Biochemist: Our starting design is an 80-residue minibinder: SSSSKEELIELLKQLADAIFEESDEEGNELLDMVIAMGMAVMRSDKGVDTEPFKEFLENPNVSEEIKRLIRRILEVVESQ

Its target is the tRNA threonylcarbamoyladenosine biosynthesis protein TsaE from Desulfobacterales: MTTKISNWTIHTQSPEETVQLGNCIGKCLKPGQIVALIGDLGAGKTWLSRGIGTGLGILQNHHVHSPAFDLVHEHPGTIPMFHMDIYRLDDFSREDELWISEYLNSNTGVCVIEWANKFIKDILDEYLEIHLKTVDSNETERILTLISVGDKYTKLLENIKKEFTCEFLEKNR

How does the binder sit?

Structural biologist: All structures and outcomes here are computed, not measured. Two binder helices lie against the target's C-terminal helix. On the first, Ile9, Lys13 and Phe20 provide packing, while Glu10 and Lys13 form salt bridges with target Arg173 and Glu170. On the second, Ile35, Met39 and Met42 cover a hydrophobic patch of target Trp8, Ile10, Phe164 and Phe168. Binder Arg43 pairs with target Glu17 and hydrogen-bonds to the backbone of target His11.

Biochemist: What happens with alanine 16 to glutamine plus isoleucine 35 to tyrosine in the binder?

Structural biologist: Ala16 grazes target Thr165, and Ile35 rests on target Trp8 and Phe164. This variant is predicted to bind far worse than the start and has no reliable pose. Either larger side chain might crowd the interface.

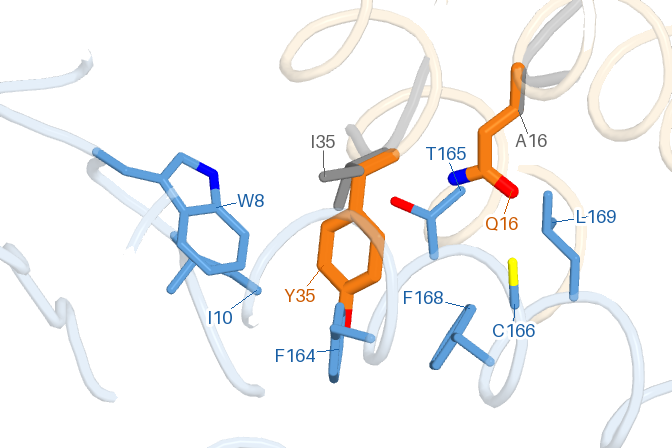
Alanine 16 to glutamine and isoleucine 35 to tyrosine, overlaid on the earlier pose, with old side chains gray, new ones orange and target residues, including Trp8, Phe164 and Thr165, blue. Only one of the repeated predictions is pictured each time, with dashes for its possible hydrogen bonds; some don't hold up in repeat predictions, and the text doesn't count them.

Biochemist: And phenylalanine 20 to threonine with isoleucine 35 to tryptophan?

Structural biologist: Phe20 lies against target Lys162, Thr165 and Cys166, and Ile35 against the patch. The pair scores far below the start, with no dependable placement. Lost packing at 20 or excess bulk at 35 could be responsible.

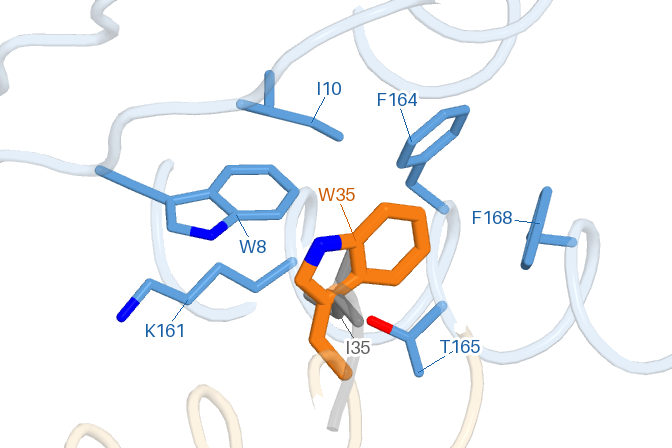
Isoleucine 35 to tryptophan near target Trp8, Phe164 and Phe168.

Biochemist: Aspartate 32 to alanine with methionine 42 to phenylalanine?

Structural biologist: Asp32 forms a salt bridge with target Lys161, and Met42 touches target Phe168 and Asn172. The variant is predicted to bind worse. Its pose is uncertain, but alanine cannot keep the bridge, and a rigid ring may fit poorly.

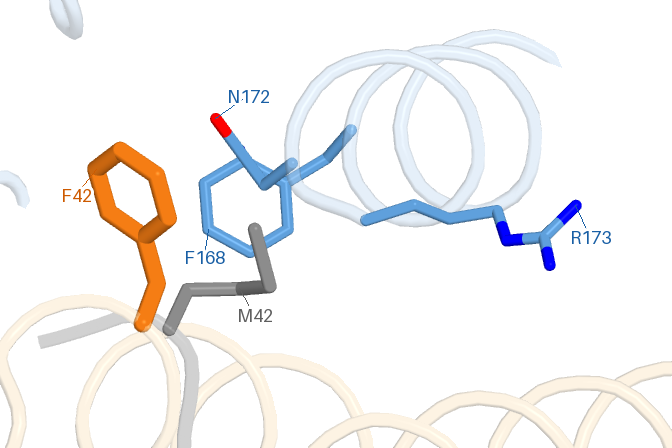
Methionine 42 to phenylalanine near target Phe168 and Asn172.

Biochemist: How about phenylalanine 20 to tyrosine and glutamate 22 to isoleucine?

Structural biologist: Phe20 leans on the target helix, while Glu22, in a loop, has no lasting contact. This scores below the start, and without a trustworthy pose the cause is unclear.

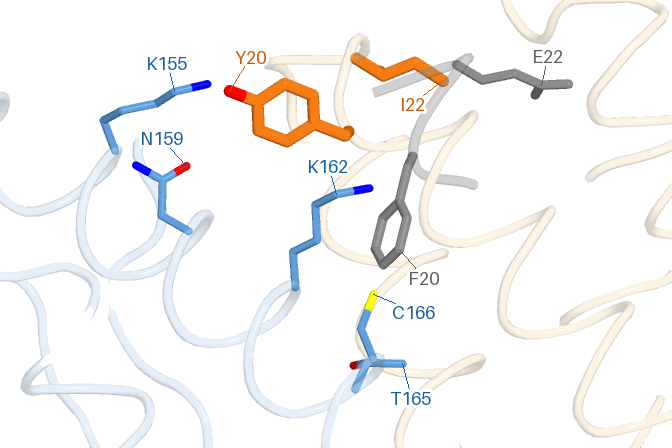
Phenylalanine 20 to tyrosine and glutamate 22 to isoleucine near target Lys155, Lys162 and Cys166.

Biochemist: Isoleucine 35 to leucine with methionine 42 to valine?

Structural biologist: Ile35 meets target Trp8 and Phe164, and Met42 meets target Phe168 and Asn172. This variant is predicted to bind far better and becomes the baseline for further substitutions. Both positions keep their partners, and Leu35 adds target Thr165 and Phe168. Binder Leu12 now reaches target Leu169, although binder Phe20 leaves Thr165. Leucine branches farther from the backbone and may fit the patch better, but compact valine could also contribute.

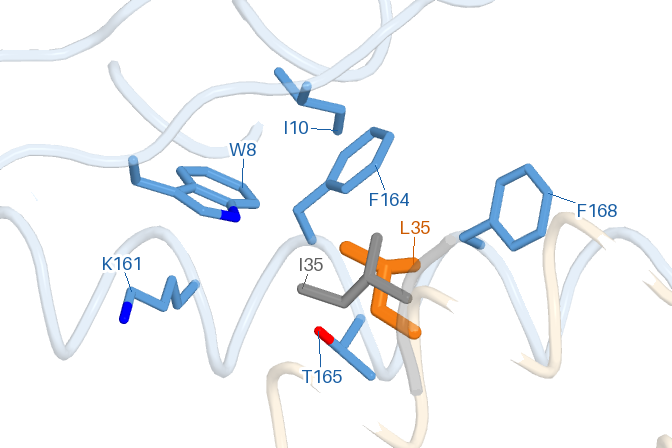
Isoleucine 35 to leucine near target Trp8, Phe164, Thr165 and Phe168.

Biochemist: What about leucine 31 to isoleucine?

Structural biologist: Leu31 sits against target Lys161, Lys162 and Thr165. The substitution is predicted to stabilize the complex and is kept. Ile31 has the same partners, while binder Asn28 gains a hydrogen bond to target Glu158 and binder Val34 meets Thr165. The altered shape may help its neighbors settle.

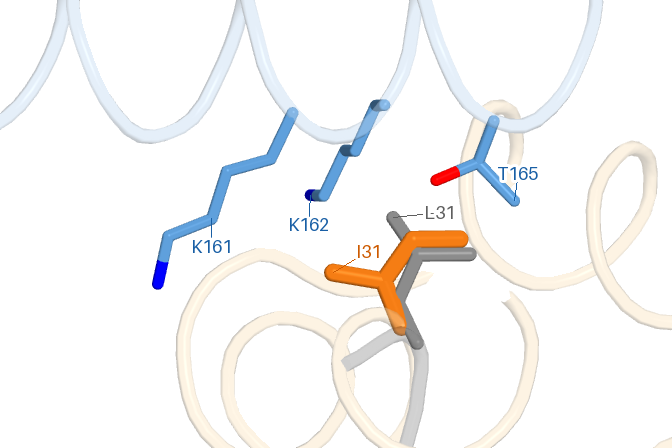
Leucine 31 to isoleucine near target Lys161, Lys162 and Thr165.

Biochemist: Alanine 16 to histidine?

Structural biologist: Ala16 lightly brushes target Thr165, Cys166 and Leu169. The variant scores below the baseline. His16 contacts Thr165 and Cys166 and hydrogen-bonds to the target backbone at Lys162, but the binder loses its Glu10 salt bridge and Val34 contact. The ring may nudge the helices apart.

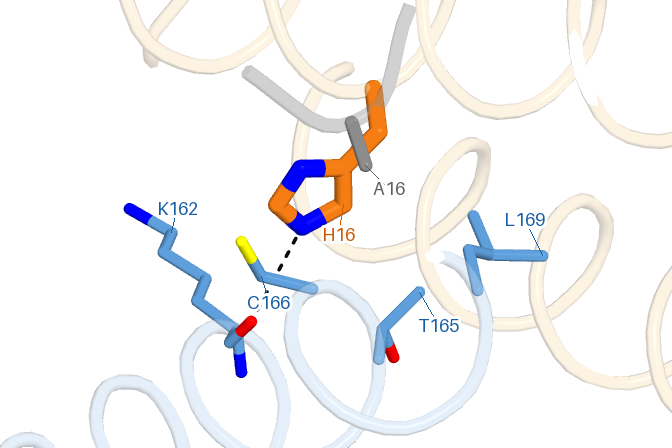
Alanine 16 to histidine near target Lys162, Thr165 and Cys166.

Biochemist: And methionine 39 to proline?

Structural biologist: Met39 covers target Ile10, Phe164 and Phe168. Proline is predicted to destabilize the complex greatly, leaving no convincing pose. It probably distorts the helix while removing a long hydrophobic side chain.

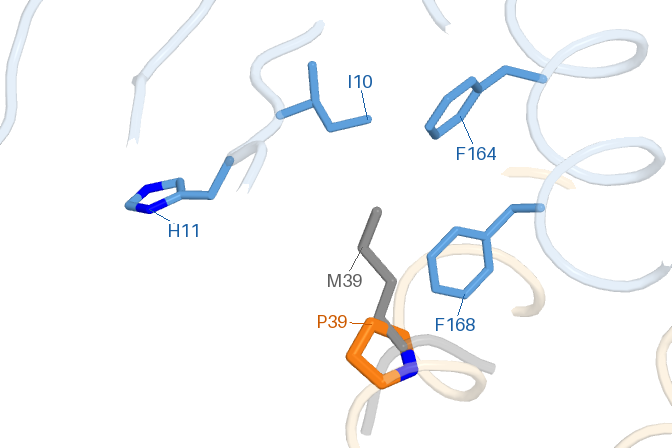
Methionine 39 to proline, overlaid on the earlier pose, near target Ile10, Phe164 and Phe168.

Biochemist: What does leucine 12 to arginine do?

Structural biologist: Leu12 touches target Leu169. The variant scores far below the baseline and cannot be placed reliably. A long, charged side chain likely suits this hydrophobic spot poorly.

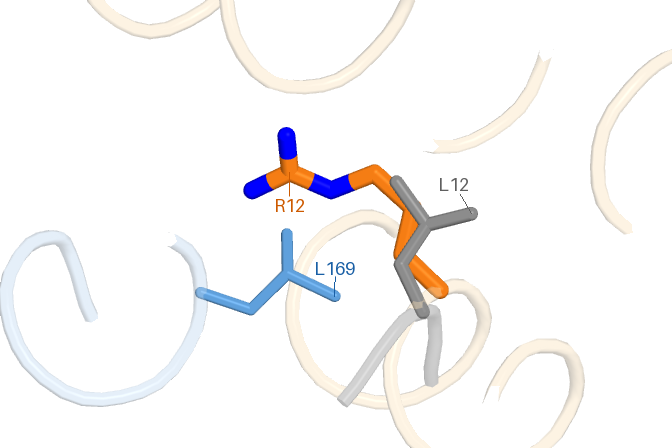
Leucine 12 to arginine near target Leu169.

Biochemist: Lysine 13 to arginine with isoleucine 31 to glutamine?

Structural biologist: Lys13 touches target Leu169 and Arg173 and pairs with Glu170; Ile31 touches target Lys161, Lys162 and Thr165. The variant scores about level, so the baseline stays. Arg13 keeps lysine's contacts, while Gln31 leaves Lys161 and hydrogen-bonds to Thr165. New binder backbone hydrogen bonds to target Lys162 may offset packing lost by binder Asp32, Val34 and Leu35.

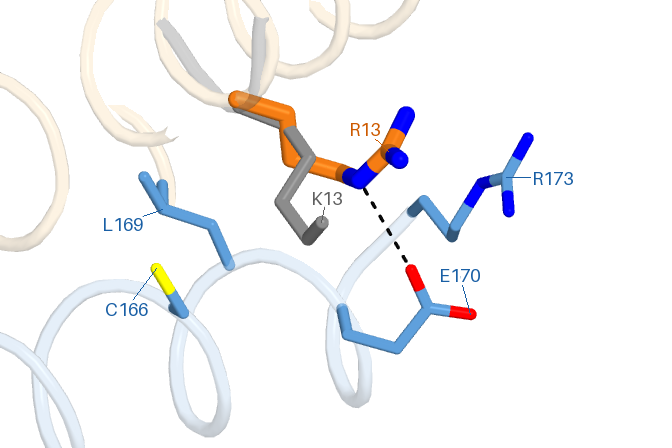
Lysine 13 to arginine near target Leu169, Glu170 and Arg173.

Biochemist: How about alanine 16 to leucine?

Structural biologist: Ala16 only skims the target helix. With leucine, the design is predicted to bind worse. Leu16 presses on target Thr165 and Cys166, but binder Asn28 loses target Glu158, and binder Val34 loses Thr165. As with histidine, bulk here seems to cost contacts elsewhere.

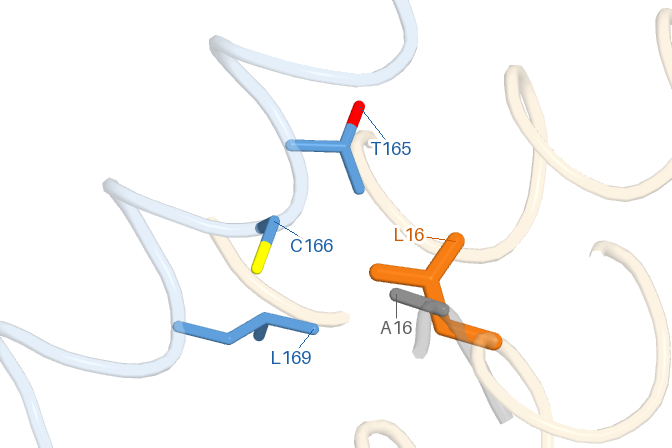
Alanine 16 to leucine near target Thr165, Cys166 and Leu169.

Biochemist: Leucine 35 to histidine?

Structural biologist: Leu35 nestles among target Trp8, Phe164, Thr165 and Phe168. This variant is predicted to bind far worse, with no credible pose. A polar ring probably fits badly here, and the tyrosine and tryptophan variants are also consistent with rings being unsuitable.

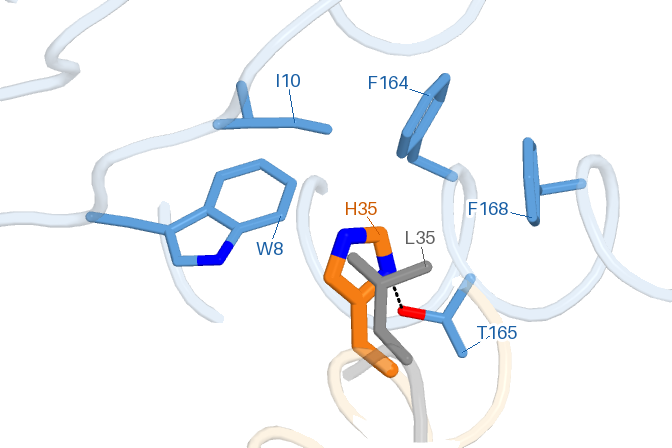
Leucine 35 to histidine near target Trp8, Phe164 and Phe168.

Biochemist: And glutamine 14 to glutamate?

Structural biologist: Gln14 has no persistent target contact. Predicted binding is essentially unchanged, and the substitution is not kept. Glu14 also finds no partner, which likely explains the indifference.

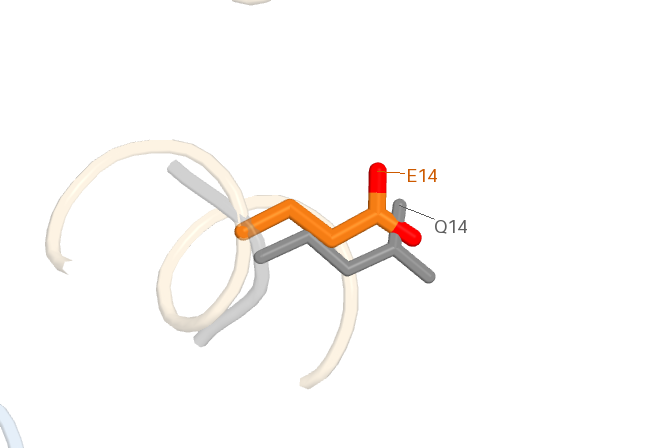
Glutamine 14 to glutamate, with no target residue close enough to draw.

Biochemist: Glutamate 10 to aspartate with leucine 12 to proline?

Structural biologist: Glu10 pairs with target Arg173, and Leu12 touches target Leu169. The variant scores far below the baseline. Both contacts survive, and only binder Val34 loses target Thr165, so contacts explain little. Proline may disrupt the first helix, though this variant does not isolate it.

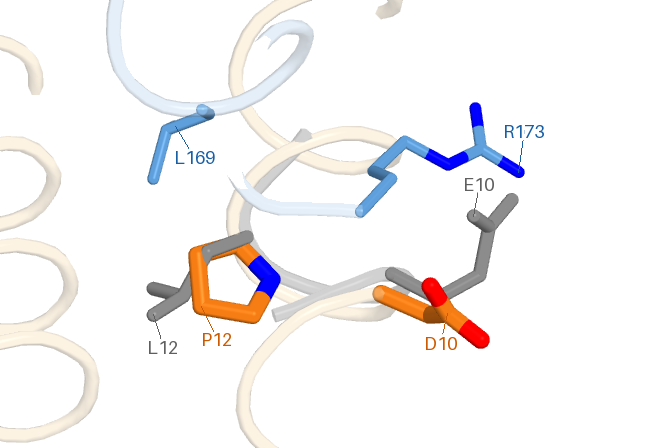
Glutamate 10 to aspartate and leucine 12 to proline near target Leu169 and Arg173.

Biochemist: Glutamate 10 to aspartate with valine 34 to isoleucine?

Structural biologist: Glu10 bridges to target Arg173, and Val34 rests on target Thr165. This scores above the baseline, and both substitutions carry forward. Each new residue keeps its partner, and binder Ile9 regains target Leu169. A shorter acid or a fuller hydrophobic side chain may improve the fit; their effects are not separated.

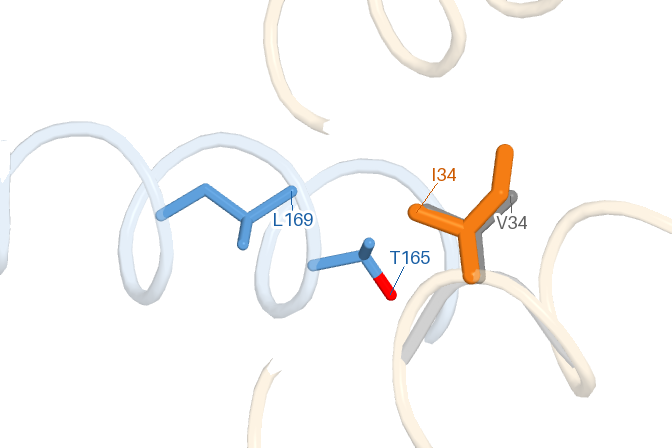
Valine 34 to isoleucine near target Thr165 and Leu169.

Biochemist: What about serine 23 to aspartate and alanine 36 to lysine?

Structural biologist: Loop residue Ser23 grazes target Lys155 and Lys162, while Ala36 has no regular partner. The variant scores about the same and is set aside. Asp23 forms a salt bridge with Lys155, perhaps offset by repulsion from target Glu158. Lys36 remains unengaged.

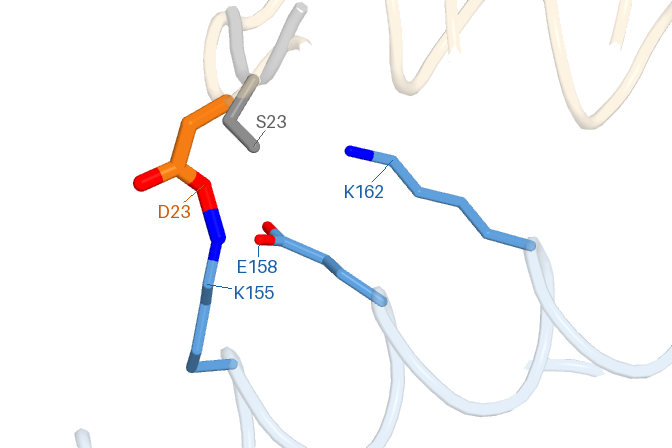
Serine 23 to aspartate near target Lys155, Glu158 and Lys162.

Biochemist: Aspartate 10 to glutamate with lysine 13 to arginine?

Structural biologist: Asp10 pairs with target Arg173; Lys13 pairs with target Glu170 and touches Cys166, Leu169 and Arg173. Predicted binding is comparable, so the baseline stands. Glu10 keeps its bridge, while Arg13 retains only Leu169 and Arg173. The contacts do not explain why losing the Glu170 bridge costs so little.

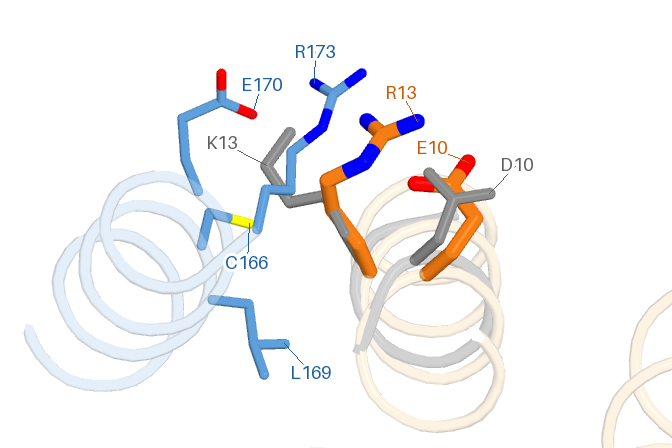
Aspartate 10 to glutamate and lysine 13 to arginine near target Leu169, Glu170 and Arg173.

Biochemist: Which design comes out best?

Structural biologist: The one carrying Asp10, Ile31, Ile34, Leu35 and Val42. It has a confidently modelled interface and is predicted to bind far better than the start: SSSSKEELIDLLKQLADAIFEESDEEGNELIDMILAMGMAVVRSDKGVDTEPFKEFLENPNVSEEIKRLIRRILEVVESQ

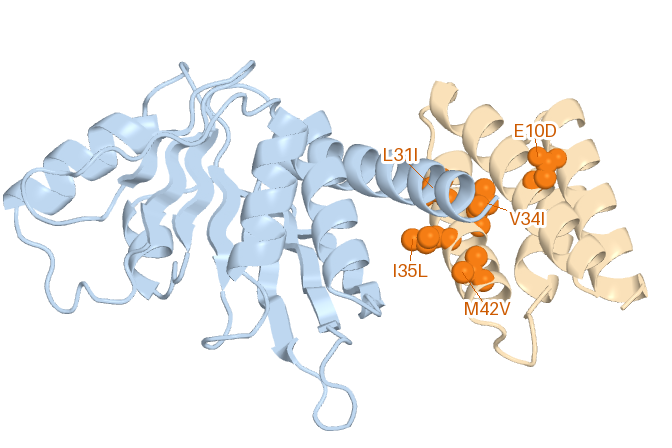
The final complex, with the target pale blue, the binder pale orange and side chains that differ from the start as orange spheres.

Biochemist: So what does this target want from a binder?

Structural biologist: The predictions favor nonaromatic hydrophobic side chains against its aromatic patch: binder Leu35, Met39 and Val42. Along the target helix, they favor binder Ile31 and Ile34 at Thr165, Ile9 and Leu12 at Leu169, and Phe20 at Lys162 and Cys166. Around that core, the binder's acidic Asp10 and Asp32 meet target Arg173 and Lys161, its basic Lys13 and Arg43 meet target Glu170 and Glu17, and its Asn28 hydrogen-bonds to target Glu158. The predictions argue for keeping binder position 16 small and avoiding rings at 35, arginine at 12 and proline within the contacting helices.